Researcher: The target is a zinc finger CGNR domain-containing protein from an unclassified Bacillus: MTHKPAPGSLEVLREYLNTWSIPNDTRKPAEAIRTQQDLTDFFHQQPLLKDLQGNVEEFKAFREDVRKSIETQEMDVLSPWMDSHPVYTVFVKEERAAKIMFKPEDEDKFVGIFLAIIAEVVSKGQWNRLKSCPDCRYVFYDHSKNGSKKWCSMYAEGSNGRACGTIDKVKRYRSRNQIST

The starting minibinder is: SILRTDEEYDEFEEFFQRETLEAGIELEEEFADEGGPDQAERERFLDREFERVYPKFERKLRRRRRQ

The two are predicted to dock like this:
Amino acid sequence: MTHKPAPGSLEVLREYLNTWSIPNDTRKPAEAIRTQQDLTDFFHQQPLLKDLQGNVEEFKAFREDVRKSIETQEMDVLSPWMDSHPVYTVFVKEERAAKIMFKPEDEDKFVGIFLAIIAEVVSKGQWNRLKSCPDCRYVFYDHSKNGSKKWCSMYAEGSNGRACGTIDKVKRYRSRNQIST
Amino acid sequence: SILRTDEEYDEFEEFFQRETLEAGIELEEEFADEGGPDQAERERFLDREFERVYPKFERKLRRRRRQ
């Protein structure tokens, strides 16, 4: 019924990225974070970000660069952010094993928190599963066996359930028939 | 192709979306234990649904044009 969430804290990043979208019913870009109050409300809905302060302009700028990184599969766009918001590693014991955890130097800054999440996901080889749909720009996590999905969904279901696969199929047919006529 | 106008392509797009909805949900359920259908499974599904649905729409257009 609802989408399957991304693993762990990556779901918070996915929801952050989806504060900008192209809804199926309007097909126009939509911005959920217009005011400082919108940003505060978003942070309060996320336990990891609760009580943080933030800047709307920085929120949108980082969102744009993370989206660019996902879409190009390049990490270089995030390097200036990491320079300004350093992340470090700590050893922790979880059950019977030592584990590495990534932590931001400044735990009061949302950029650092997200960069720590990204670093963890990259270290697990799972970053390439976070994808932006080429049609609607919905950011989804590819849970499939081989991580090969291109579109967010195949059929219309709910406000985020754009039928991008069926739309793409018809677009390709239209293109071939307009050319071959 | 029997589709001639932008309006007819837009109409078919909506028709195809509606006609594939139930089968699409069933496909997701079929592969739920594997995290959903992969891209190849999705492509095969769309090809199969197109072959099923296109003739239905074609008949609808031919009937409309004869009126």

Modeller: All the structures and binding outcomes here are predicted, and none is measured.

Researcher: With the starting design as the reference, what do D38E and R42Q, that is D38->E and R42->Q, do in the first trial?

Modeller: Predicted binding is improved. In the binder's loop, D38 reaches only target N146, whereas the longer glutamate hydrogen-bonds with S144, N146, G147 and S148. In helix 2, Q42 removes a positive charge beside target K149 and bonds to the backbone of K150 as well as W151. Either mutation could account for the gain, and both enter the reference.

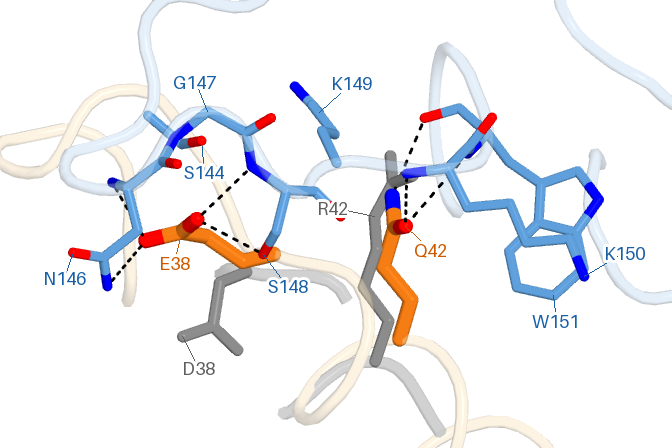
D38->E and R42->Q beside target S144 and N146 to W151, with old side chains gray, new ones orange and target residues blue. Dashes in these pictures mark polar contacts in a single prediction; the text counts only contacts that most of the models share.

Researcher: What about Q17->L with D47->Y?

Modeller: The pair is predicted to be severely damaging, and the binder cannot be placed reliably. In the reference, Q17 in helix 1 rests against target A163 and T166, while D47 in helix 2 forms a salt bridge with target K169. Losing that charge pair may matter, but neither mutation can be singled out.

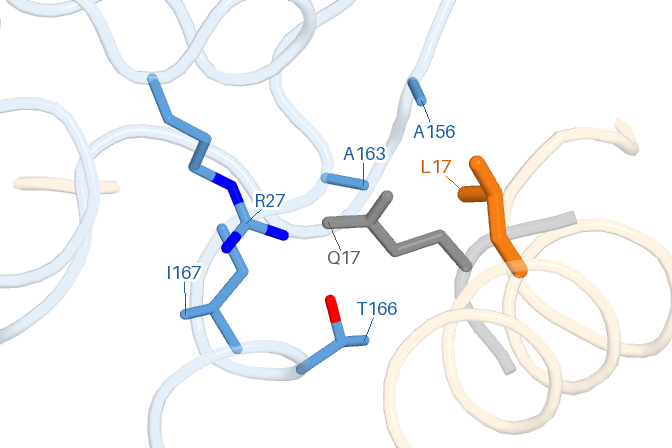
Q17->L overlaid on the reference pose, near target A163, T166 and I167.

Researcher: How do E13->P and E29->K fare?

Modeller: Predicted binding is reduced. P13 still touches target I167 and V170 but gives up the salt bridge to target R27. Nearby, binder Y9 loses target Y173 and binder F16 loses target V170, suggesting that proline distorts helix 1. Position 29, further along that helix, has no lasting target contact before or after.

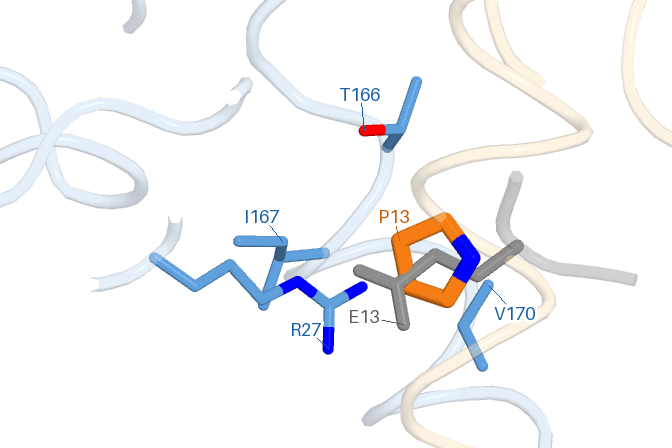
E13->P with target R27, I167 and V170.

Researcher: And S1->I with Q42->H?

Modeller: Predicted binding is greatly reduced, with no dependable model of the complex. In the reference, the binder's terminal S1 lies against target Y173 and N177, and Q42 bonds to the target backbone. A rigid histidine ring may be unable to reproduce those bonds, although the isoleucine could also contribute.

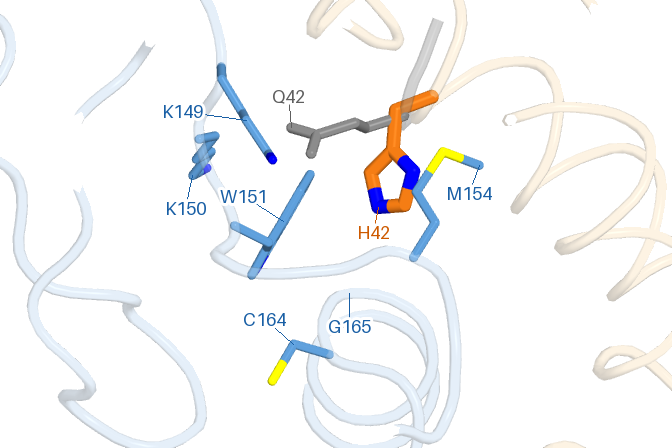
Q42->H among target K150, W151 and M154.

Researcher: What happens with E13->V and E29->K?

Modeller: This combination is predicted to be advantageous and becomes the reference. V13 touches only target V170, and K29 makes no steady contact, so the contacts alone don't explain the gain. Since the proline variant also carries K29, valine is clearly preferred over proline at 13, probably because it preserves the helix's backbone hydrogen bonding.

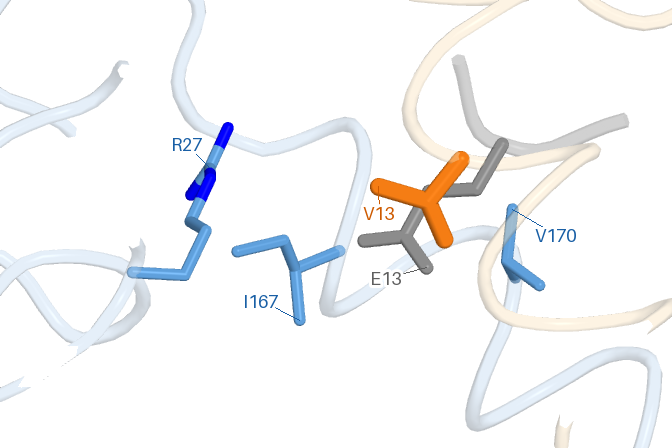
E13->V near target R27, I167 and V170.

Researcher: What comes of D6->E and D47->E?

Modeller: Predicted binding is essentially unchanged, so the reference stays. E6 in helix 1 keeps the salt bridge to target R174, and E47 keeps the one to target K169. These flexible partners seem to accommodate either length of acid.

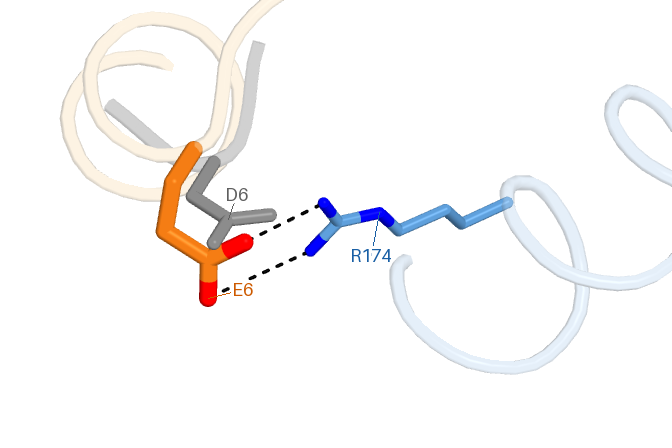
D6->E beside target R174.

Researcher: How about E28->W with E43->F?

Modeller: They are predicted to be highly damaging, leaving no trustworthy bound arrangement. In the reference, E28 in helix 1 hydrogen-bonds to the backbone of target M154, and E43 in helix 2 pairs with target R172. Bulky aromatics would forfeit those polar interactions and might crowd the interface.

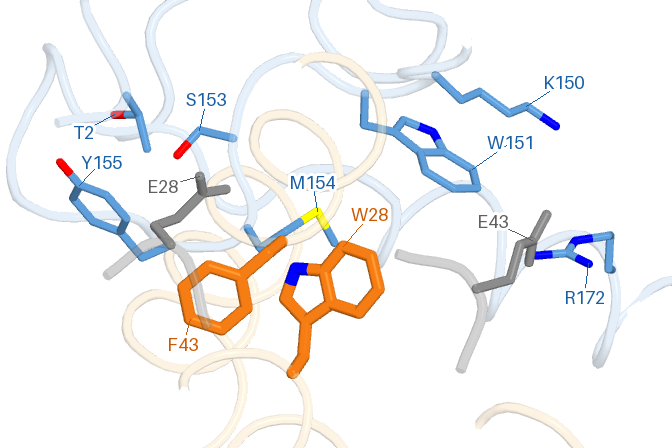
E28->W and E43->F superimposed on the reference pose, with target W151, M154, Y155 and R172.

Researcher: And E28->V with E38->L?

Modeller: Predicted binding is sharply reduced. V28 touches target M1, S153 and Y155 but lacks the bond to the M154 backbone. L38 merely grazes the target loop that glutamate grips. That loop offers hydroxyl and amide groups, which a hydrocarbon side chain cannot hydrogen-bond with, a likely part of the loss.

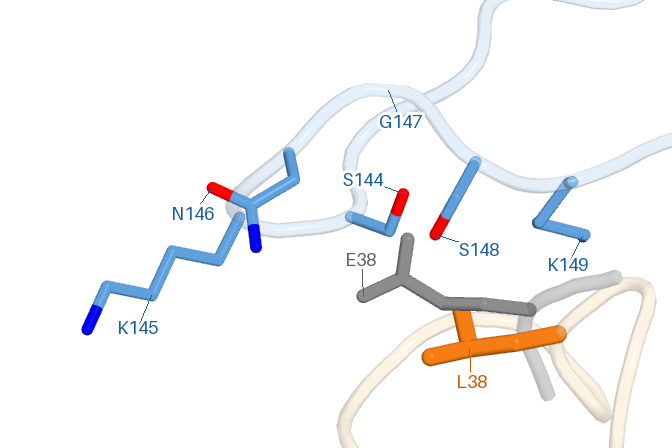
E38->L by the target loop from S144 to K149.

Researcher: What do Y9->F and E28->D give?

Modeller: Here predicted binding is reduced. F9 in helix 1 retains tyrosine's contacts with target V170 and R174 and adds K171. D28 still meets target Y155 but loses M154, and binder E38 sheds some of its loop bonds. Aspartate's shorter reach is a plausible cause, though it isn't isolated.

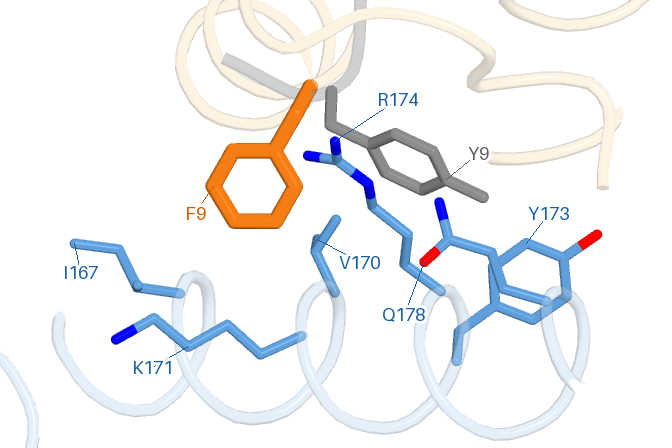
Y9->F with target V170, K171 and R174.

Researcher: What about D6->T together with F45->H?

Modeller: That trial is predicted to be very damaging. T6 trades the salt bridge with target R174 for a hydrogen bond. In helix 2, F45 lies against target M154, whereas H45 bonds to target Y155, which loses its contacts with binder L21 and I25. Both the lost charge pair and the rearranged hydrophobic packing could be costly.

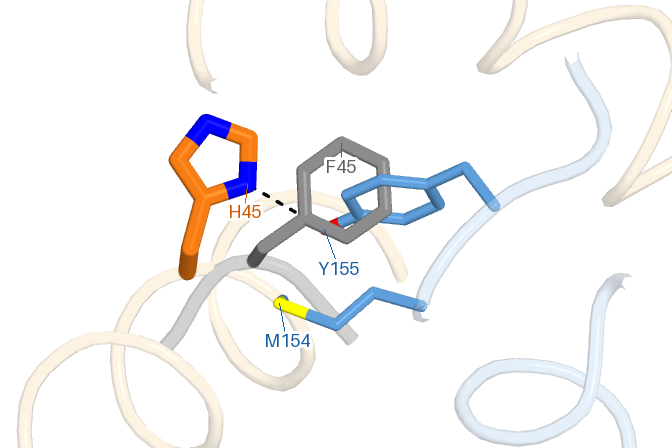
F45->H next to target M154 and Y155.

Researcher: How do I25->R and V53->A compare with the reference?

Modeller: Predicted binding is improved, and both mutations are carried forward. R25 in helix 1 leans on target Y155 as isoleucine does, while position 53 in helix 2 has no persistent target contact either way. Binder E28 gains a hydrogen bond to target S153, although binder E34 loses its backbone bond to target K145. The benefit may come indirectly, from a small shift in fit.

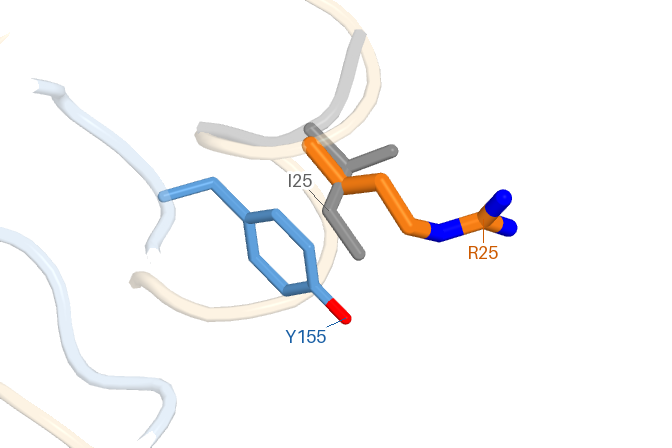
I25->R beside target Y155.

Researcher: And G24->K with E28->N?

Modeller: The pair is predicted to be damaging. In helix 1, G24 only brushes the target, whereas K24 bonds to the backbone of target C152 and C164. N28 still bonds to target S153, but both it and binder L27 lose target M154. The new bonds apparently fail to make up for that.

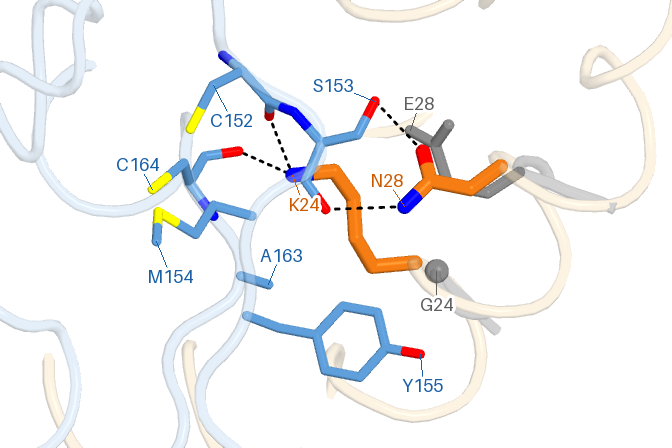
G24->K and E28->N with target C152, S153, M154 and C164.

Researcher: What is the outcome for E28->Q and E38->Y?

Modeller: Predicted binding is drastically reduced, and the binder's placement is too uncertain to read new contacts. Both mutations remove an acid that hydrogen-bonds to the target, and tyrosine may be too large for the target loop around S144.

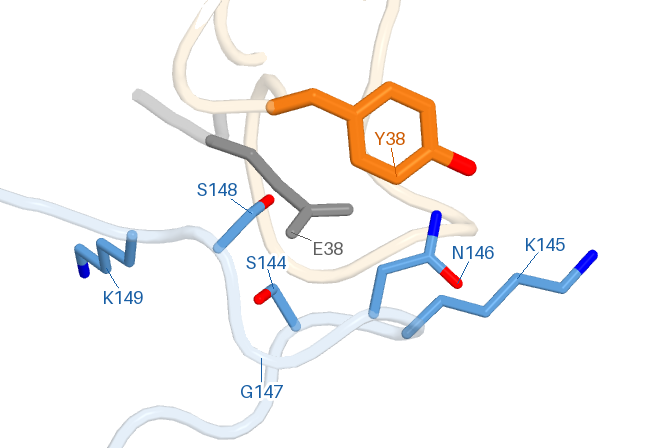
E38->Y alongside target S144 to K149.

Researcher: And E28->F with E38->F?

Modeller: These are predicted to be strongly damaging. F28 sits against target S153 and Y155, and F38 against target S144, but the glutamates' hydrogen bonds are gone. Binder Q42 also loses its bond to target K150. Ring packing appears to be a poor substitute at these polar sites.

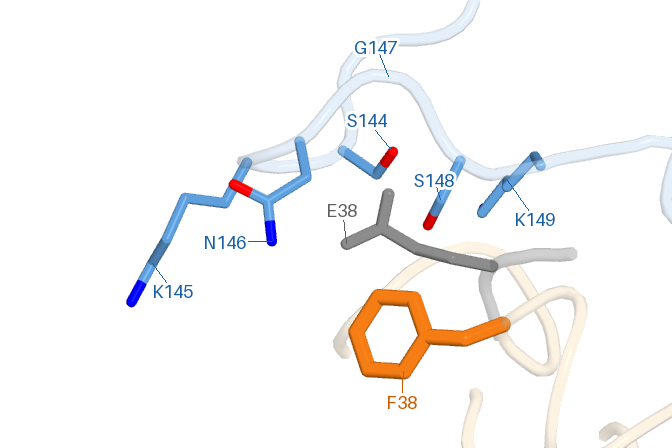
E38->F near target S144, N146 and S148.

Researcher: What about L27->N with D47->E?

Modeller: They are predicted to be tolerated, with no clear gain, so the reference is kept. N27 in helix 1 has only a glancing contact with target M154, where leucine packs, and E47 maintains the salt bridge to target K169. The leucine contact therefore seems dispensable here.

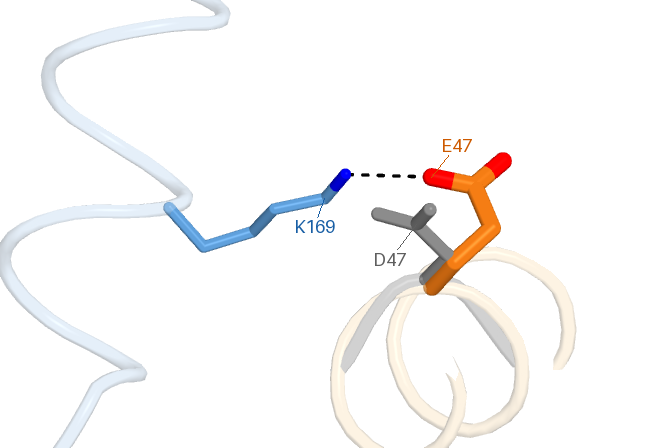
D47->E beside target K169.

Researcher: Which design is best overall?

Modeller: It carries E13->V, I25->R, E29->K, D38->E, R42->Q and V53->A. Its interface is modelled with confidence, and predicted binding is greatly improved over the start. Its sequence is: SILRTDEEYDEFVEFFQRETLEAGRELEKEFADEGGPEQAEQERFLDREFERAYPKFERKLRRRRRQ

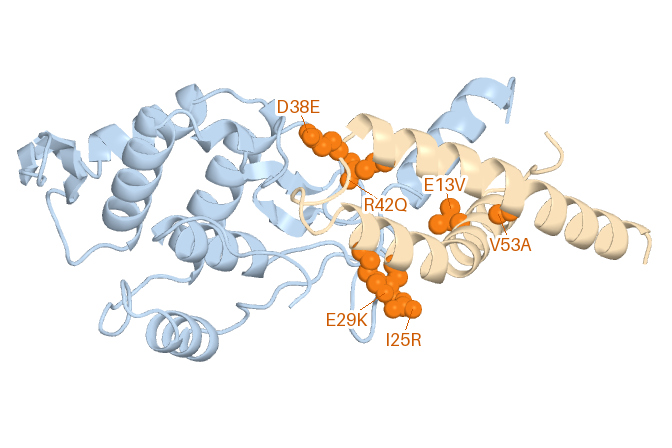
The final complex, with the target pale blue, the binder pale orange and side chains that differ from the start as orange spheres.

Researcher: What does this target want from a binder?

Modeller: The predictions favor polar side chains that reach the target's loops: glutamate at binder 38 for target S144 to S148, glutamine at 42 for the K150 and W151 backbone, and glutamate at 28 for S153 and M154. Along the target helix, they favor acids of either length at binder 6 and 47, facing R174 and K169, and the best design keeps E43 opposite target R172.

Nonpolar packing completes the modelled interface. Binder Y9, F12, V13 and F16 cover target V170, binder F45 and L46 meet target M154, and binder F50 and Y54 meet target Y173. Arginine at binder 25 suits target Y155.

The predictions argue against proline at binder 13, hydrophobic or aromatic residues at 38, and shortening or neutralizing E28. Histidine at 42 or 45 and loss of the acids at 6, 43 or 47 also look risky. Because the mutations come in pairs, most of these single-position preferences remain inferences.